# Design review: a minibinder against a Bacillota N-acetyltransferase

The target was an N-acetyltransferase from Bacillota.

Target sequence: METIRLVKEPEKFRAALYDGTEEIGQCTYVDTRPGVWTLDHTIVDPRYGGRGLAGKLVRAVAEMAREAGVKIIPQCSYARVQFDRKPEYADVYEKE

Starting binder sequence: GAMEEVMRVFARELARQLREFGEEAREVIREVLREMRGEFREVFRRYFSGEPGESEEERDERLRRFMFHLMKLLSELRNRVREKLRRRRQ

A model of the two together, with the target as the first chain:
């Protein structure tokens, strides 16, 4: 049984996943302009694929944006699909 | 092929991160890359070349792992450069 932890790491401009001490995934963003982040990467170690972990990472970054009062341009294709499909992201969705 | 795609994505993301910091950061970026040279070398050593008799499925998995680890190092590079620039501007 594995315990995967999601950790919000704003000092590193990302949310990350860990299995023990091993980093197994991340979702990163950059400060594009005041009040707007660009979510540029979502990647998960292939050994952990198929478990919805990328979605959890995107959700965590969206939560970080809400807490910071900013909006997100979802540049990476996975995040864009999530933002387009799910109403939960509408409040932080910056289309451009 | 698949290896060329990995390297193309890596180069594109490295270039994008370098643009984030602007021209005045060029020396800091070079310094951090030098400091991380061993970490990049280890990732290349482990994932760049496959074992003899490797299947196509095994190769594809190896290259996905290669991409994952390269992006991890780029994220660390970005963070180290930001930290060094922050210290220099104080």
């Amino acid at each position: 049984m594995e315990t995967i932890r999601l950790v919000k790491e704003p000092e590193k401009f990302r949310a990350a996943l860990y299995d023990g001490t091993e980093e197994i995934g991340q979702c990163t963003y950059v400060d594009t302009r005041p009040g707007v982040w660009t979510l540029d990467h979502t990647i998960v170690d292939p050994r952990y694929g198929g478990r919805g972990l990328a979605g959890k990472l995107v959700r965590a970054v969206a939560e970080m944006a809400r807490e910071a009062g900013v909006k997100i341009i979802p540049q990476c294709s996975y995040a864009r699909v999530q933002f387009d499909r799910k109403p939960e992201y509408a409040d932080v969705y910056e289309k451009e | 092929g698949a290896m060329e795609e990995v390297m193309r994505v890596f180069a594109r993301e490295l270039a994008r991160q370098l643009r984030e910091f602007g021209e005045e950061a060029r020396e800091v970026i070079r310094e951090v890359l030098r400091e991380m040279r061993g970490e990049f070398r280890e990732v290349f050593r482990r994932y760049f070349s496959g074992e003899p008799g490797e299947s196509e499925e095994e190769r594809d998995e190896r290259l996905r792992r290669f991409m994952f680890h390269l992006m991890k190092l780029l994220s660390e590079l970005r963070n180290r450069v930001r930290e060094k620039l922050r210290r220099r501007r104080q």

Every structure and outcome described here was predicted, and none was measured in an experiment.

## Round 1: K72N

Binder Lys72, on helix 3, lay against target Glu23 and was changed to asparagine. Predicted affinity fell, and the starting design remained the parent sequence. The variant could not be placed reliably on the target. A long, positive side chain probably suited the acidic Glu23 better than a short, neutral one.

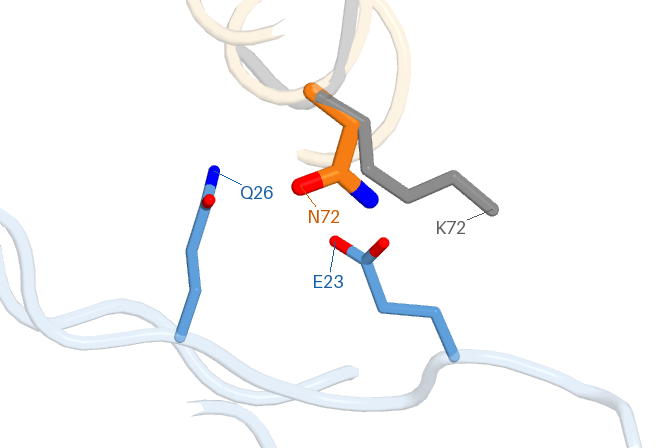
K72N laid onto the earlier design's pose, with the old side chain in gray, the new one in orange and target Glu23 and Gln26 in blue. Each close-up shows one of several predicted models, with close polar atoms joined by dashes; the text counts only contacts that most of the models share.

## Round 2: R78S

Serine replaced binder Arg78, a helix 3 residue that formed a salt bridge with target Asp40. The variant was predicted to bind worse and was dropped. Its binding geometry was uncertain, but serine has neither the charge nor the reach to keep that bridge, which may explain the loss.

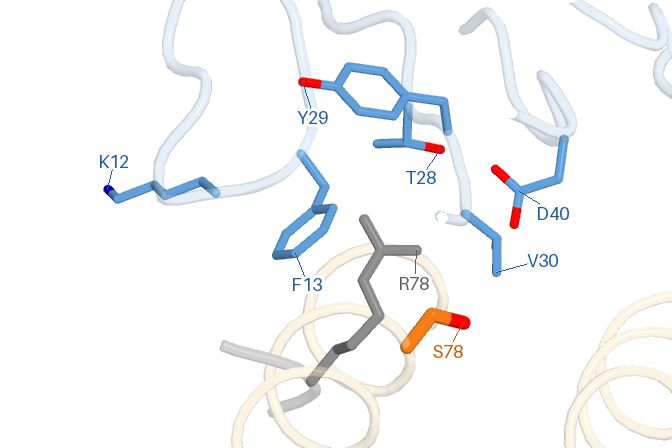
R78S with target Lys12, Phe13, Thr28, Tyr29, Val30 and Asp40.

## Round 3: E27R

This edit reversed the charge of binder Glu27, on helix 2, which had no lasting contact with the target. Predicted affinity was essentially unchanged, and the edit was not kept. Arg27 also stayed off the interface. Elsewhere, binder Arg82 gained a salt bridge to target Asp31, while binder Phe68 lost touch with target Gly25.

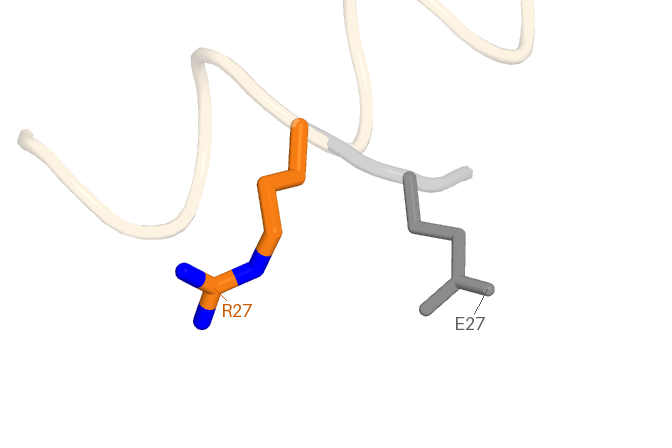
E27R, with no target residue close enough to draw.

## Round 4: R64D

Binder Arg64, on helix 3, rested against target Pro46 and became aspartate. Predicted affinity fell, so the parent sequence stood. No dependable model of the complex emerged. Arginine's long aliphatic stem may have covered the proline ring in a way that a short, acidic side chain could not.

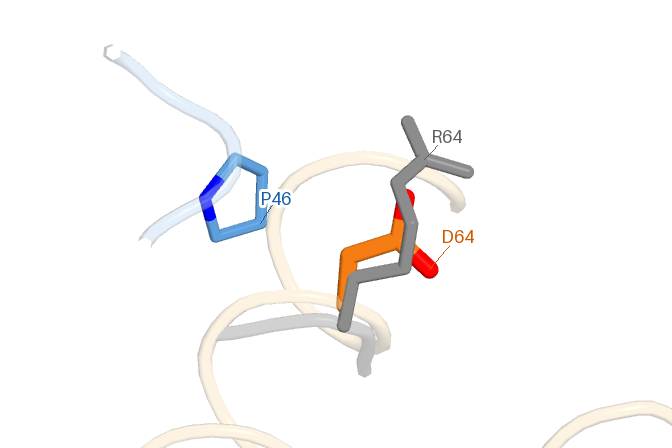
R64D beside target Pro46.

## Round 5: R82A

Binder Arg82, late in helix 3, touched target Phe13 and was trimmed to alanine. This design was predicted to bind worse and was set aside. Its placement was unresolved. Arginine can lie along an aromatic ring, and a methyl group was probably too small to replace that contact.

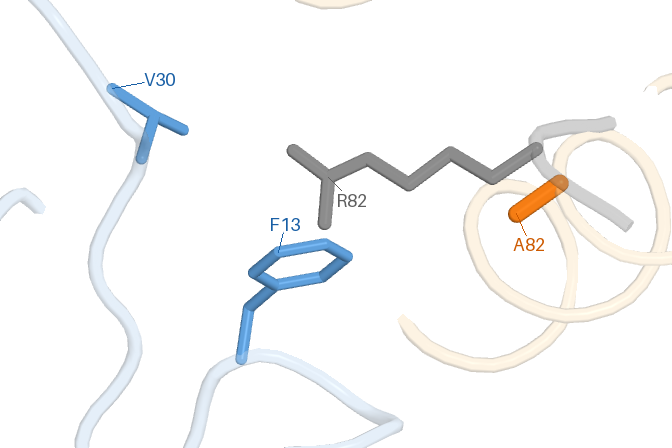
R82A with target Phe13 and Val30.

## Round 6: R82L

The same binder arginine, next to target Phe13, was changed to leucine. Predicted affinity fell, and Arg82 stayed. Again the complex could not be modelled with confidence. Together with the alanine result, this suggested that hydrophobicity was not enough and that arginine's length or charged tip mattered.

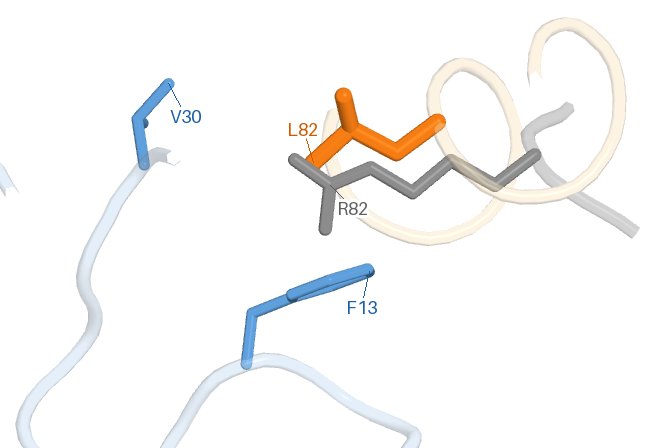
R82L with target Phe13 and Val30.

## Round 7: M71F

Phenylalanine replaced binder Met71, on helix 3, which sat against target His41 and Ile43 and made a backbone hydrogen bond to target Gln26. Predicted affinity rose, and the variant became the parent sequence.

Phe71 still met His41 and Ile43, although this model lacked the hydrogen bond. Binder Arg16 also lost its packing against target Asp40, as did binder Phe68 against target Gly25. With no new partners gained, the likely benefit was a rigid, flat ring fitting the same strand surface better than flexible methionine.

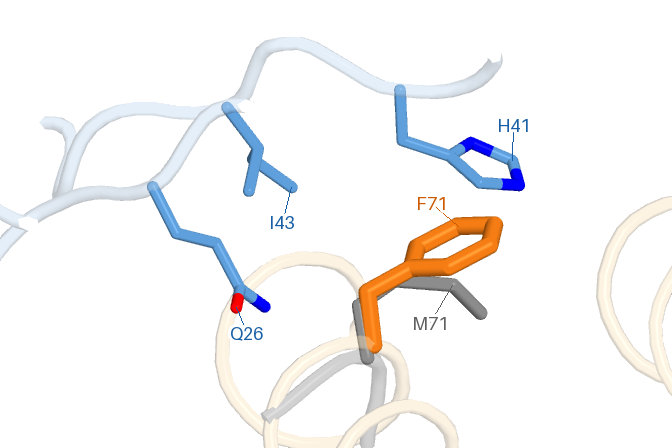
M71F with target Gln26, His41 and Ile43.

## Round 8: S75D

Binder Ser75, on helix 3, hydrogen-bonded to target Gln26 and was changed to aspartate. The design was predicted to bind worse than the parent sequence and was discarded. Asp75 formed a salt bridge with target Arg14 and still touched Gln26, but without the hydrogen bond. The bridge probably did not repay the cost of drawing a carboxylate out of water.

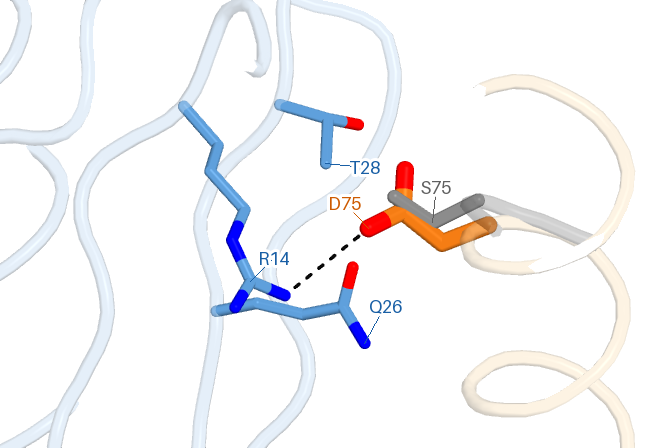
S75D with target Arg14, Gln26 and Thr28.

## Round 9: F68S/R78H/N79M

Three helix 3 residues changed together. Binder Phe68 had covered target Ile24, Ile43, Val44 and Asp45; binder Arg78 had touched target Val30 and paired with Asp40; and binder Asn79 had met target Lys12. Predicted affinity fell sharply, and none of the edits was kept. The variant had no trustworthy bound position. Losing both the aromatic ring and the salt bridge was a plausible cause, though each edit's share was unknown.

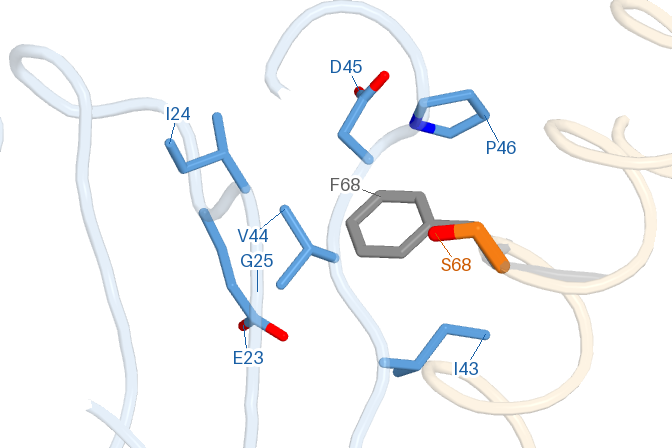
F68S laid onto the earlier design's pose, with target residues including Ile24, Ile43, Val44 and Asp45.

## Round 10: K72R

Binder Lys72, still against target Glu23, became arginine. The variant was predicted to bind better and took over as the parent sequence. Arg72 kept the Glu23 contact, binder Phe68 regained target Gly25, and binder Glu13 no longer sat close to the like-charged target Asp40. Given the asparagine result, the site seemed to prefer a long cation, perhaps best with arginine's broader tip, although no salt bridge appeared.

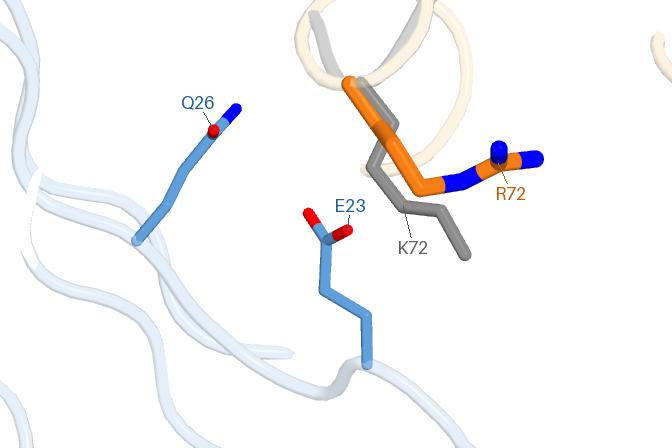
K72R with target Glu23 and Gln26.

## Round 11: Q17S/F71Y/N79L

Binder Gln17, on helix 1, had hydrogen-bonded to target His41. Binder Phe71 had lain on target His41 and Ile43, with a backbone hydrogen bond to Gln26, and binder Asn79 had touched target Lys12 and hydrogen-bonded to its backbone. With all three edited, predicted affinity fell, and the parent sequence was retained.

Ser17 only grazed His41, while Tyr71 and Leu79 kept their packing without the hydrogen bonds. Binder Glu13 lost its hydrogen bond to His41, and binder Phe68 left target Gly25. The thinner polar network may have been responsible, but no single edit could be blamed.

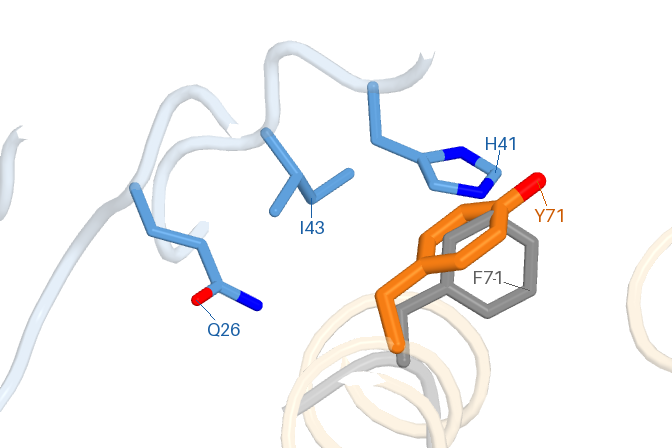
F71Y with target Gln26, His41 and Ile43.

## Round 12: M67L

Leucine replaced binder Met67, a helix 3 residue that only brushed target Ile43. Predicted affinity held about level, and methionine stayed. Leu67 was equally peripheral, which probably explained why swapping one hydrophobic side chain for another mattered little.

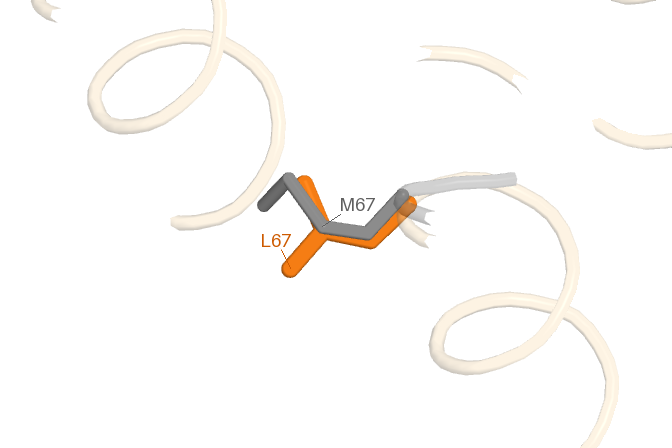
M67L, with no target residue near enough to show.

## Round 13: F71Q

Binder Phe71, in contact with target Gln26, His41 and Ile43, was changed to glutamine. The variant was predicted to bind worse and was not carried forward. Gln71 touched Ile43 and hydrogen-bonded to His41, but binder Glu13 lost both its hydrogen bond and its packing with that histidine. The amide may have competed with Glu13 while offering less nonpolar surface than the ring.

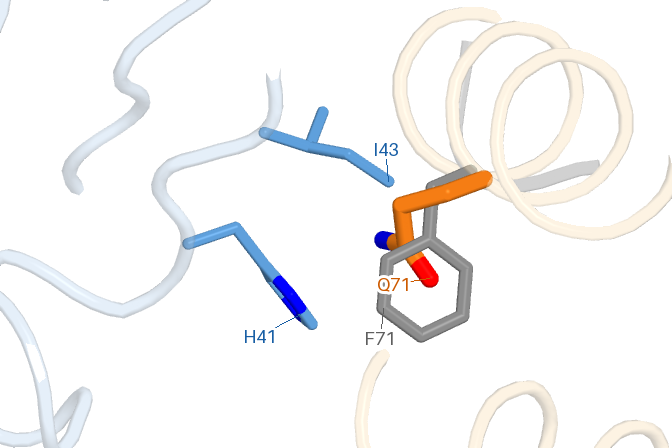
F71Q with target His41 and Ile43.

## Round 14: F44M/E61M/L77F

Binder Glu61, on helix 3, touched target Pro46, whereas binder Phe44 on helix 2 and Leu77 on helix 3 had no consistent target partners. Predicted affinity rose, and all three edits entered the parent sequence.

Met61 stayed against Pro46, Met44 and Phe77 remained off the interface, and binder Glu13 again approached target Asp40. Methionine may have suited the nonpolar proline better, or the other edits may have improved packing within the binder. The round could not separate these explanations.

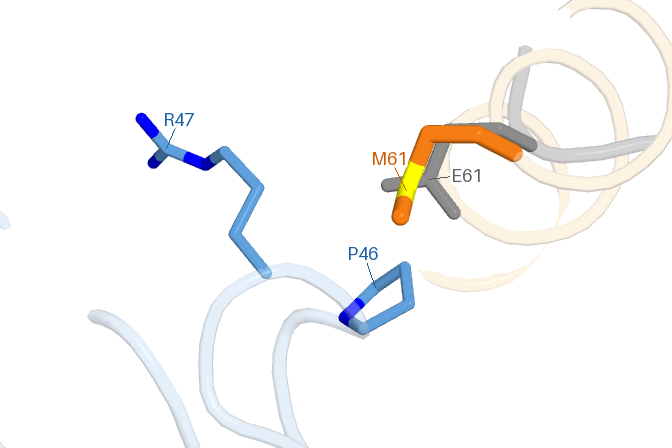
E61M with target Pro46 and Arg47.

## Round 15: E20Q

This edit removed the charge of binder Glu20, on helix 1, which made no persistent target contact. The design was predicted to bind about as well as the parent sequence and was not adopted. Gln20 found no partner either, so the charge appeared unimportant.

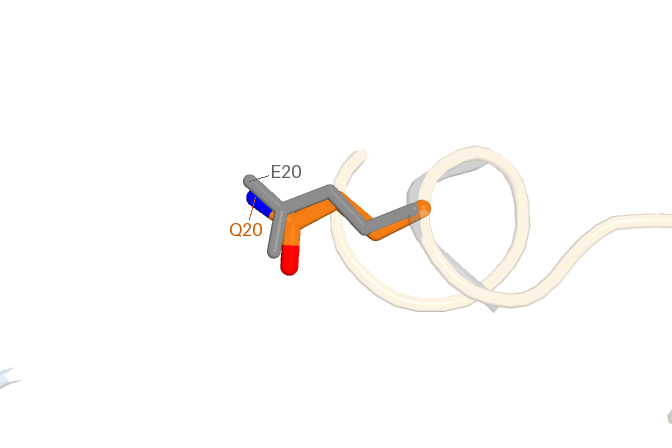
E20Q, with no target residue within drawing range.

## Round 16: A2P/E20Q/R89A

E20Q was combined with edits at binder Ala2, at the start of helix 1, and Arg89, at the end of helix 3. None of the original residues engaged the target steadily. Predicted affinity stayed much the same, leaving the parent sequence in place. Gln20 skimmed target Val30, while Pro2 and Ala89 were probably too remote to matter.

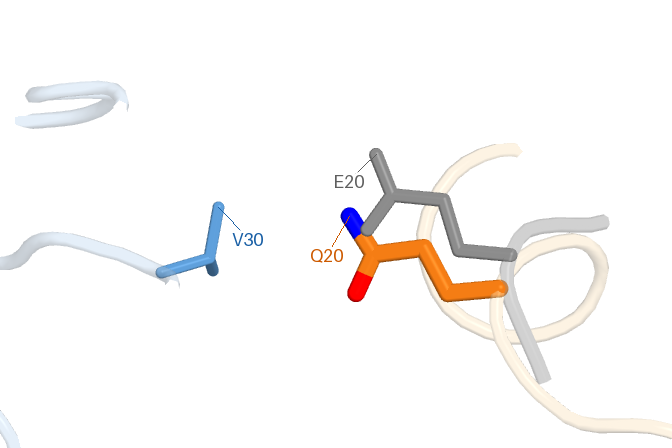
E20Q beside target Val30.

## Round 17: S75L

Binder Ser75, hydrogen-bonded to target Gln26, became leucine. Predicted affinity rose, and the edit joined the parent sequence. Leu75 gave up the hydrogen bond but nestled against target Gln26, Thr28 and His41. Set beside the aspartate result, this suggested that the site rewarded nonpolar bulk despite its polar lining.

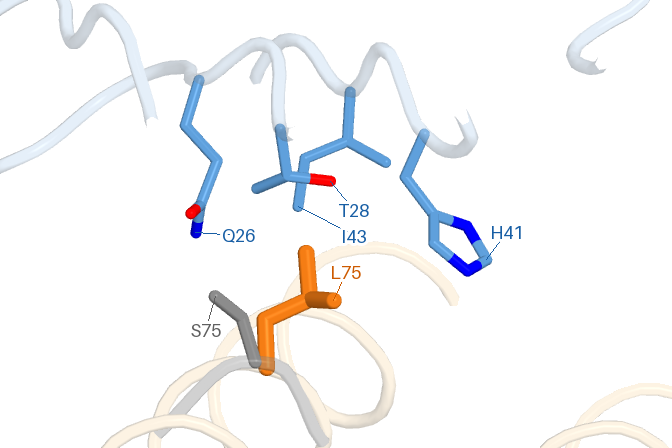
S75L with target Gln26, Thr28, His41 and Ile43.

## Round 18: M61W/N79Y/R82Y

Aromatic residues replaced binder Met61, Asn79 and Arg82, which had touched target Pro46, Lys12 and Phe13, respectively. The variant was predicted to bind far worse and was rejected.

Trp61 reached target Arg47 as well as Pro46, and Tyr79 stayed on Lys12. However, Tyr82 had no stable partner, and binder Glu13 lost its packing against target His41. Losing the Phe13 contact was a likely contributor, given the earlier Arg82 edits, but was not tested alone here.

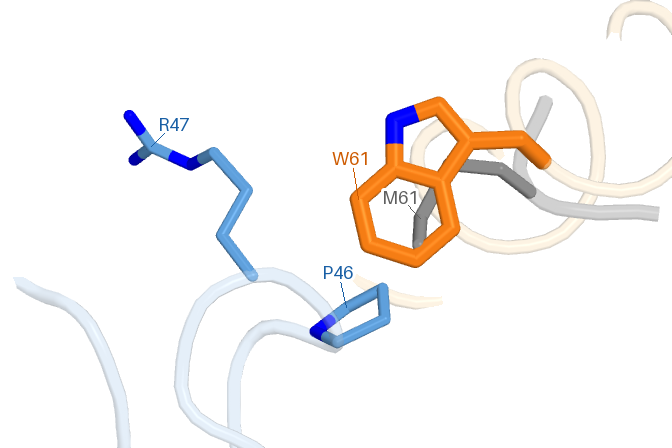
M61W with target Pro46 and Arg47.

## The final design

The best design came from round 17 and carried F44M/E61M/M71F/K72R/S75L/L77F. It was predicted to bind far better than the starting design, and its interface was modelled with confidence.

Final binder sequence: GAMEEVMRVFARELARQLREFGEEAREVIREVLREMRGEFREVMRRYFSGEPGESEEERDMRLRRFMFHLFRLLLEFRNRVREKLRRRRQ

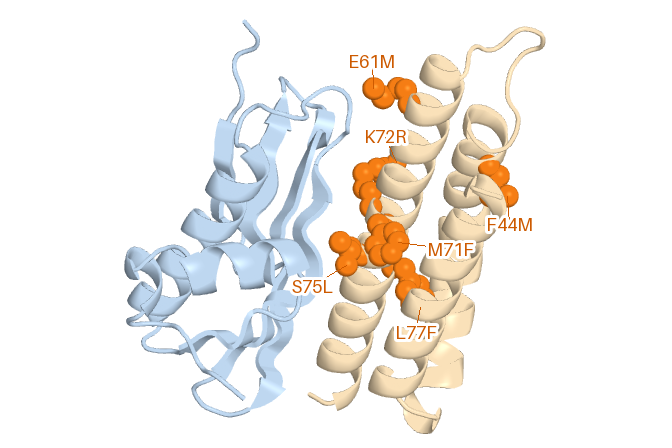
The whole final complex, with the target in pale blue, the binder in pale orange and the side chains that differ from the start as orange spheres.

## What this target wanted from a binder

The predictions favored a hydrophobic center on binder helix 3, laid across the target's strands. Phe68 covered target Ile24 and Ile43 through Pro46, Phe71 met target His41 and Ile43, and Leu75 sat among target Gln26, Thr28 and His41. Single edits supported phenylalanine at 71 and leucine at 75, whereas Phe68 and Met61 were tested only in combinations.

Around that center, the predictions favored long, positive binder side chains: Arg64 at target Pro46, Arg72 at Glu23, Arg78 at Asp40 and Thr28, and Arg82 at Phe13. The final model also paired binder Arg65 with target Asp45, binder Glu13 with target His41, and binder Asn79 with target Lys12, though none of these was edited alone.

The predictions argued against shorter side chains at binder positions 64, 72, 78 and 82, and against glutamine at 71 or aspartate at 75, even though each of the latter made a new polar bond. Edits confined to the rim or to sites away from the interface left predicted affinity about where it was.